User: What surface does this minibinder cover on its target, an AsnC family transcriptional regulator from Actinomycetes?

Target: MGNEHNVDGIDRAIIDVLVRDARVSNVDLAARVGLTPAPCLRRVRRLEAEGVITGYRARIDPVAAGRSFCVYMQVEIIGTSQRIVEQFEAAVASYDEVTEVRRLYGPVDYLIRVEVADGGAYERFQSERMYPLPAVRRIESYPTMRLIKSSAYDAATATFE

Starting binder: MEFIEKWYELSKEKQHKYFKLASKTVKEYYKENGIDPYDFVNSYTPELRDLLKKVAEEFVNSQ

In silico complex, binder last:
């Protein structure tokens, strides 16, 4: 694995803090990594400009957002031109319900993660957005029960009441 | 595969009209065949896929 970015030990310390608390003030961040505020800010801006820090997002409870029903789809498309592949990918990437699209090696072409409110919403998503896509050859859906661990996504908060 | 290229060349308005037609076709298919749409393992049948392919081809050719 090549290192396309020159990330030194201070940069790693900055990243370690930001991955746990991206709302930390620059003054506090600087103190925690042993810098004064100006050089700390320059490092943060450089990490952003170089694409080491790719963005900041709020992490939202899926239940609160009305998206607690999570499904993984395995999708095969008709083996086709690069143009058709790109247009299929653009279509699925444009869907708000879709949180992740991965091109796979092997016989299944894509793994697509979907969040919707419930099974009825998922059925409508499939019938209205996925099944009509003309490049689709096969879809297999795997509704999930529980999220045990994710660095990227939060578990839905269940209530037992 | 020729119709798939033609489909992607349709305007967004025409693509939207197709999606409405396809969605209605899926719902009618489920009703006519007694298929539980919540049975996500079994609801995307080869017959539905073939039907939707025909619908897509006919839609594109009528444009």
């Amino acid at each position: 694995m090549g290192n396309e970015h020159n990330v030194d030990g201070i940069d790693r310390a900055i990243i370690d803090v930001l991955v746990r608390d991206a709302r930390v003030s620059n003054v506090d961040l600087a103190a925690r990594v042993g810098l004064t505020p100006a050089p700390c800010l320059r490092r943060v801006r450089r990490l952003e400009a170089e694409g080491v820090i790719t963005g900041y997002r709020a992490r939202i409870d899926p239940v609160a957002a009305g998206r607690s029903f999570c499904v993984y789809m395995q999708v095969e498309i008709i083996g086709t031109s690069q143009r058709i592949v790109e247009q299929f990918e653009a279509a699925v990437a444009s869907y708000d319900e879709v949180t992740e699209v991965r091109r796979l090696y092997g016989p299944v072409d894509y793994l697509i993660r979907v969040e919707v409110a419930d099974g009825g919403a998922y059925e409508r998503f499939q019938s209205e957005r996925m099944y009509p896509l003309p490049a689709v050859r096969r879809i297999e859906s795997y509704p999930t029960m529980r999220l045990i661990k994710s660095s990227a996504y939060d578990a839905a908060t269940a209530t037992f009441e | 595969m020729e119709f798939i290229e033609k489909w992607y060349e349709l305007s967004k308005e025409k693509q939207h009209k197709y999606f409405k037609l396809a969605s209605k076709t899926v719902k009618e298919y489920y009703k006519e065949n007694g298929i539980d749409p919540y049975d996500f393992v079994n609801s995307y049948t080869p017959e539905l896929r073939d039907l939707l392919k025909k619908v897509a081809e006919e839609f594109v050719n009528s444009q």

Model: The site spans helices around target Ile84 and Glu123, the loop from Tyr131 to Val136, and nearby strands. Binder residues run up to 63, and every higher number belongs to the target. All structures and binding effects here come from computer prediction, with none measured at the bench.

User: What happens with phenylalanine in place of both Trp7 and Tyr8 in the binder's first helix?

Model: The mutant is predicted to bind better and becomes the current lead. The starting design has no reliable placement, whereas now Phe7 rests on target Pro134 and Phe8 on Gln87. Purely nonpolar rings may fit better here, though neither mutation is tested alone.

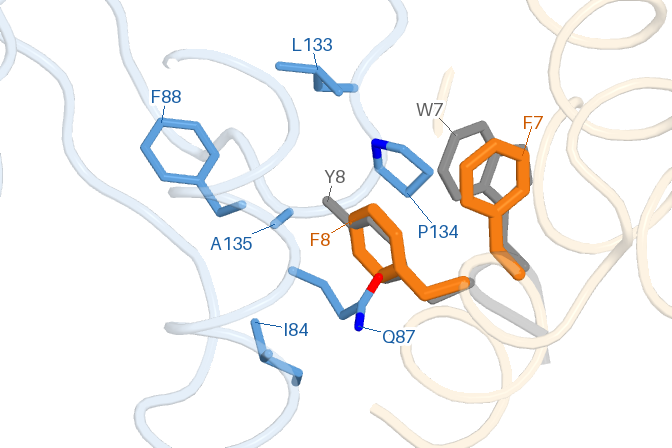
Phe7 and Phe8 near Pro134 and Gln87, with old side chains gray, new ones orange and target residues blue. Each close-up shows one of several predicted models, with close polar atoms joined by dashes; the description keeps to bonds found in a majority of the models.

User: And serine in place of Phe7, with leucine in place of Phe40?

Model: It scores far below the current lead, with no dependable pose. In the lead, Phe7 covers Pro134, while loop residue Phe40 touches target Phe69, Gly119, Tyr122, Glu123 and Pro143. Losing either ring could be responsible.

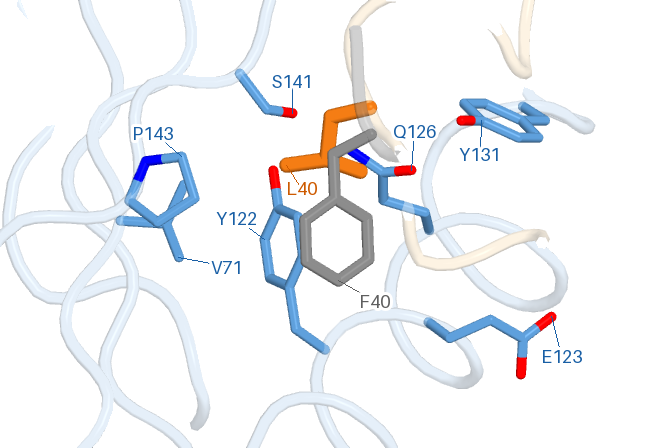
Leucine in place of Phe40, overlaid on the earlier pose, near Tyr122, Glu123 and Pro143.

User: What about phenylalanine in place of Tyr38 and tyrosine in place of Lys53?

Model: Predicted binding is about unchanged, so the current lead stays. Loop residue Phe38 keeps target Gly119 and Gly120 and adds Glu123. In the third helix, Tyr53 retains lysine's Ile78 contact and hydrogen bond to the Val136 backbone but loses Pro134. Gains and losses may cancel.

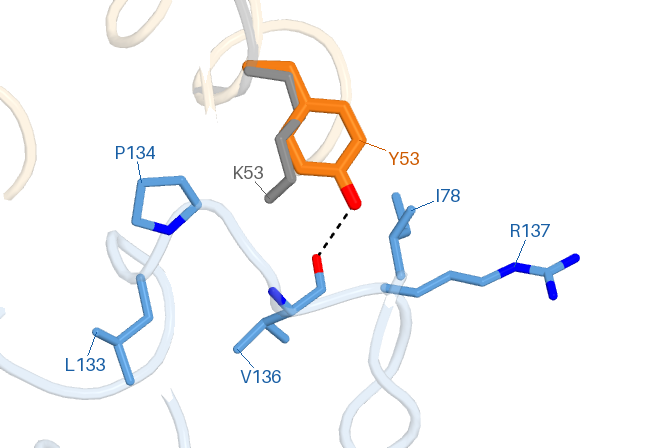
Tyrosine in place of Lys53, near Ile78, Pro134 and Val136.

User: Tryptophan in place of Phe19, plus serine in place of Tyr38?

Model: The pair is expected to reduce affinity sharply, and the placement becomes uncertain. The lead's Phe19, in the second helix, lies against target Pro132 and Leu133, where tryptophan may be too large. Serine's share is unknown.

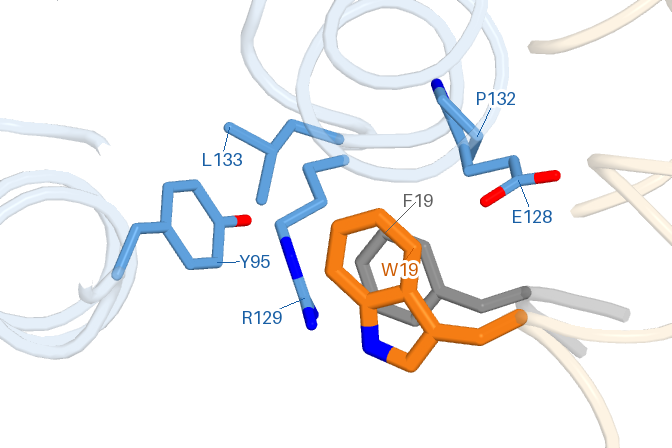
Tryptophan in place of Phe19, near Arg129, Pro132 and Leu133.

User: How about tryptophan in place of Val26 and aspartate in place of Ser43?

Model: This mutant is predicted to bind far worse, without a trustworthy pose. In the lead, second-helix Val26 meets target Ser127 and Tyr131, and loop residue Ser43 hydrogen-bonds to Tyr131. Bulk or charge could disturb that tyrosine's surroundings.

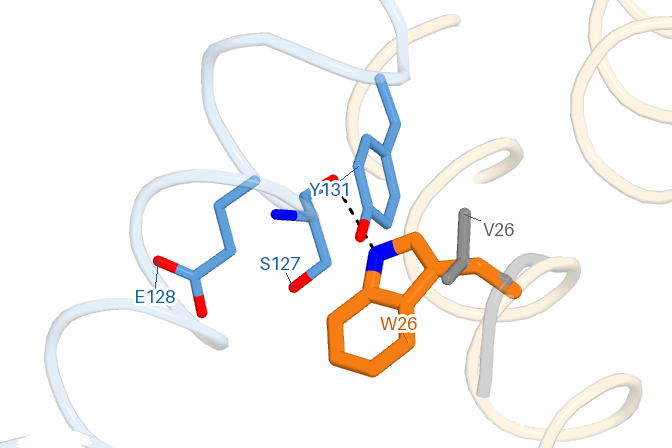
Tryptophan in place of Val26, near Ser127 and Tyr131.

User: Glutamate in place of Leu48, in the third helix?

Model: It scores below the current lead. Glutamate still touches target Tyr131, but a charge probably suits that ring less than leucine does. Elsewhere, binder Glu9 loses its salt bridge to Arg83.

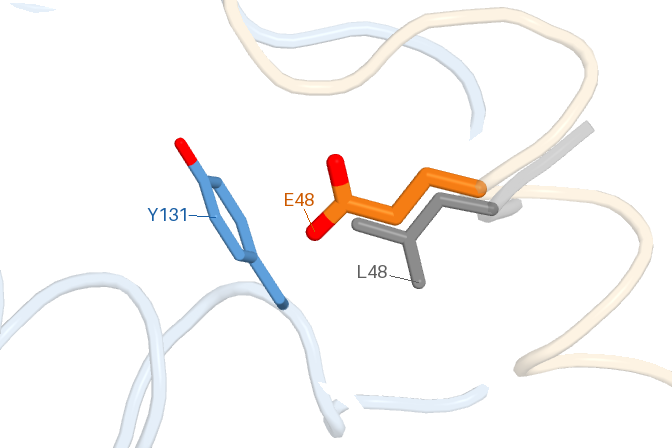
Glutamate in place of Leu48, beside Tyr131.

User: What of isoleucine in place of Val26 and tryptophan in place of Tyr30?

Model: Together they are expected to enhance affinity, and both are carried forward. Ile26 adds target Pro132 to valine's contacts. Further along the helix, Tyr30 only grazes Glu123 and Tyr131, while Trp30 settles against both and Ser127. The larger side chains plausibly fill spare room.

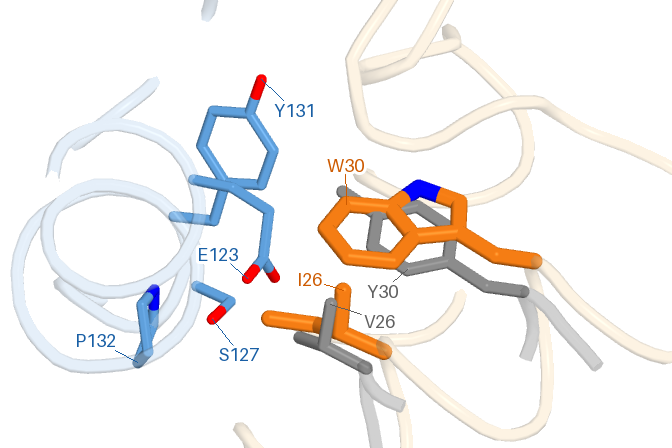
Ile26 and Trp30 near Glu123, Ser127, Tyr131 and Pro132.

User: Glutamine in place of Pro37?

Model: The mutant is predicted to bind worse. Either residue touches target Glu123, but binder Phe40 slips off Pro143. Proline's rigidity may help shape this loop.

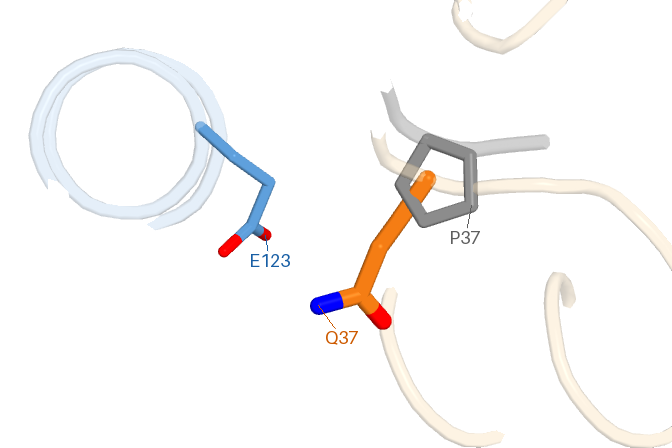
Glutamine in place of Pro37, beside Glu123.

User: And glutamine in place of Tyr38, with lysine in place of Leu52?

Model: That scores below the current lead. Gln38 keeps target Gly119 but loses Gly120. In the third helix, Lys52 retains leucine's Tyr131 contact, reaches Pro132 and hydrogen-bonds to the backbone of Leu133 and Val136. However, binder Ser43 loses its bond to Tyr131, and Tyr44 leaves Val136. Which mutation costs more is unclear.

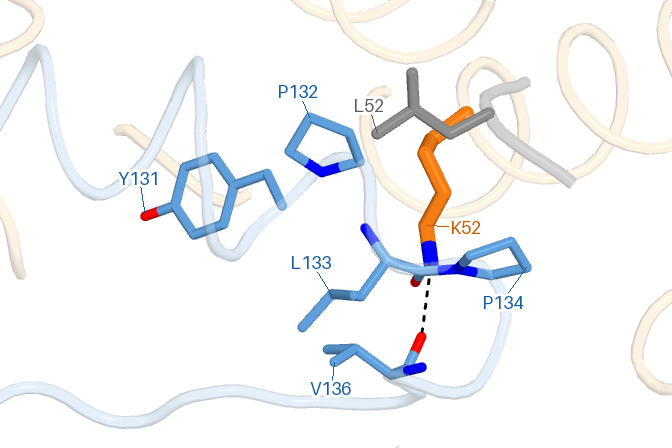
Lysine in place of Leu52, near Tyr131, Leu133 and Val136.

User: Tyrosine in place of Leu48?

Model: This is expected to reduce affinity greatly, leaving no reliable pose. Leu48 now only brushes target Tyr131, so lost contact explains little. The ring may crowd its neighbours.

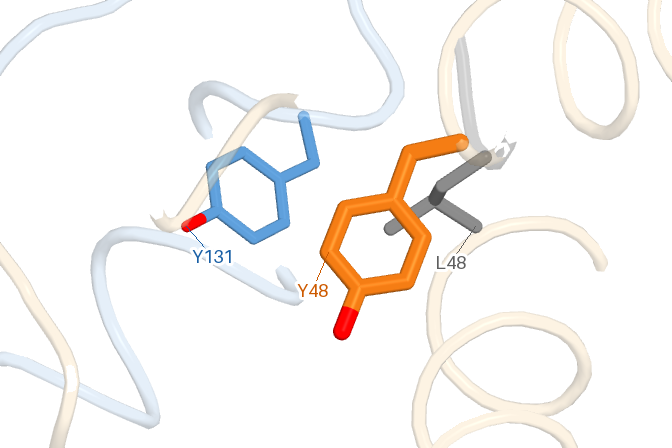
Tyrosine in place of Leu48, beside Tyr131.

User: What about phenylalanine in place of both Tyr38 and Tyr44?

Model: The mutant is predicted to bind worse. Phe38 still covers both target glycines, while loop residue Phe44 keeps Tyr131 and Val136 but loses Arg138. Since Phe38 appears in an earlier neutral pair, the missing hydroxyl at 44 is the likelier cause, though unproven.

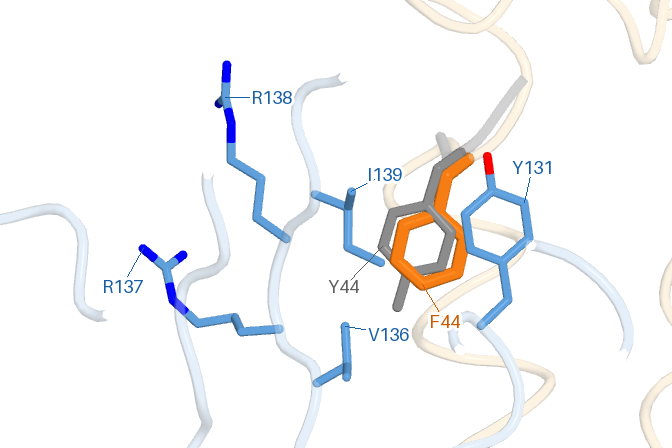
Phenylalanine in place of Tyr44, near Tyr131, Val136 and Arg138.

User: Threonine in place of Tyr38, alone?

Model: It scores about level with the current lead, which stays. Threonine only skims target Gly119, Gly120 and Glu123, so tyrosine's closer contact with the glycines seems dispensable.

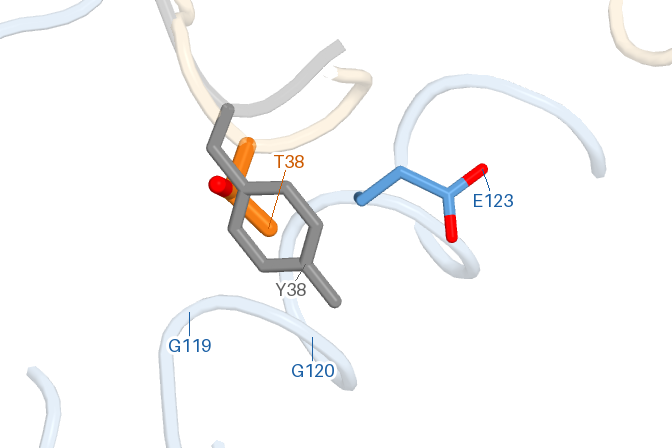
Threonine in place of Tyr38, near Gly119, Gly120 and Glu123.

User: Tryptophan in place of Lys53?

Model: It is predicted to bind better and becomes the current lead. Lysine at this stage touches only target Ile78. Tryptophan adds Pro134 and Arg137, and hydrogen-bonds to the Pro134 backbone. A broad ring with a hydrogen-bond donor seems to suit this patch, although binder Phe40 loses Phe69 and Gly119.

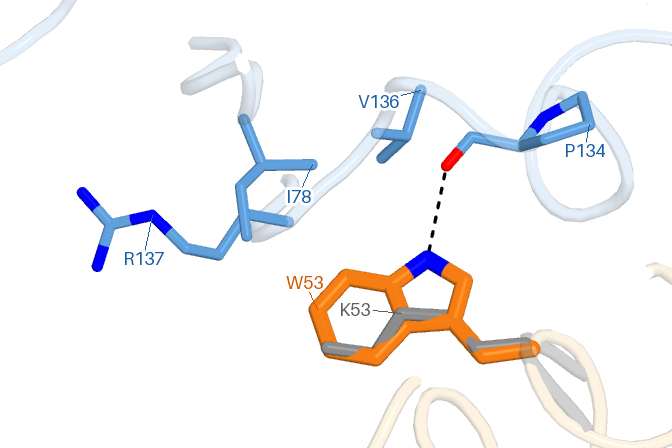
Tryptophan in place of Lys53, near Ile78, Pro134 and Arg137.

User: Glutamate in place of Tyr18 and phenylalanine in place of Ile26?

Model: The pair scores far below the current lead and has no dependable placement. The lead's Tyr18, in the second helix, hydrogen-bonds to the target's Pro132 backbone and lies against Pro132 and Pro134. Glutamate lacks both the ring and the donor, and phenylalanine may overfill the space beside Tyr131.

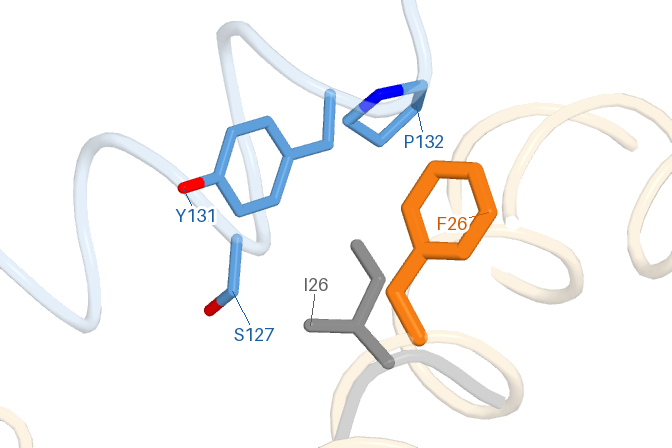
Phenylalanine in place of Ile26, near Ser127, Tyr131 and Pro132.

User: And glutamate in place of His16, with lysine in place of Leu52?

Model: These mutations are expected to enhance affinity, and both are kept. In the second helix, His16 has no lasting target contact, whereas Glu16 forms a salt bridge with Arg129. Lys52 trades leucine's packing against Tyr131 for contact with Pro132 and hydrogen bonds to the backbone of Tyr131, Leu133 and Val136. Its amine suits exposed carbonyls, but it also appears in a lower-scoring pair, so its own contribution is uncertain.

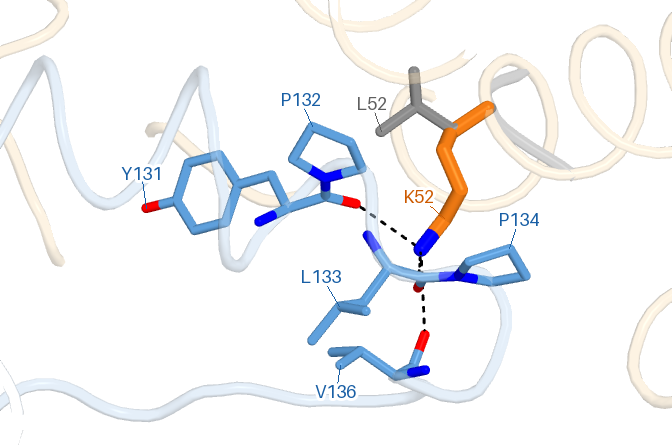
Lysine in place of Leu52, near Tyr131, Pro132, Leu133 and Val136.

User: What about aspartate in place of Glu5 and tyrosine in place of Arg49?

Model: The mutant is predicted to bind worse and is set aside. In the first helix, the shorter Asp5 keeps target Ile84 and gains Arg83 but loses the hydrogen bond to Ser81. Tyr49 adds Ile78 to arginine's Arg137 contact, perhaps displacing binder Trp53, which loses Arg137 and its bond to Pro134.

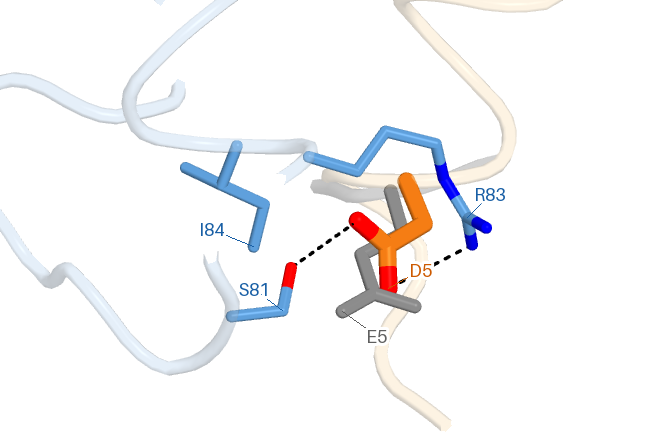
Aspartate in place of Glu5, near Ser81, Arg83 and Ile84.

User: Which design is best overall, and what does this target want?

Model: The best carries Phe7, Phe8, Glu16, Ile26, Trp30, Lys52 and Trp53. It scores far above the start, with a confidently predicted interface.

Final binder: MEFIEKFFELSKEKQEKYFKLASKTIKEYWKENGIDPYDFVNSYTPELRDLKWKVAEEFVNSQ

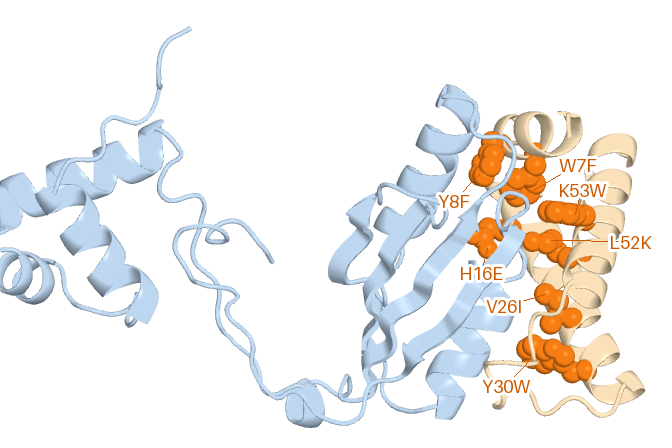
The final complex, with the target pale blue, the binder pale orange and side chains that differ from the start as orange spheres.

The predictions favor enclosing the target's Tyr131 to Val136 loop with nonpolar side chains and hydrogen-bond donors. Binder Phe7, Tyr18, Phe19 and Ile26 cover its prolines, while Trp30, Ser43 and Tyr44 surround Tyr131. Tyr18, Tyr44, Lys52 and Trp53 bond to its backbone, and tryptophan at 53 is the one gain shown by a single mutation.

Around that centre, the favored design has phenylalanines at 8 and 40 against target Gln87 and Tyr122, and glutamate at 5 reaching Ser81. Salt bridges join binder Glu9, Glu16 and Lys27 to target Arg83, Arg129 and Glu128. Position 38 tolerates threonine.

The predictions argue against glutamate or tyrosine at 48 and glutamine in place of Pro37. Less certainly, because the mutations come in pairs, they disfavor large rings at 26, tryptophan at 19, and removing the rings at 7, 18 or 40.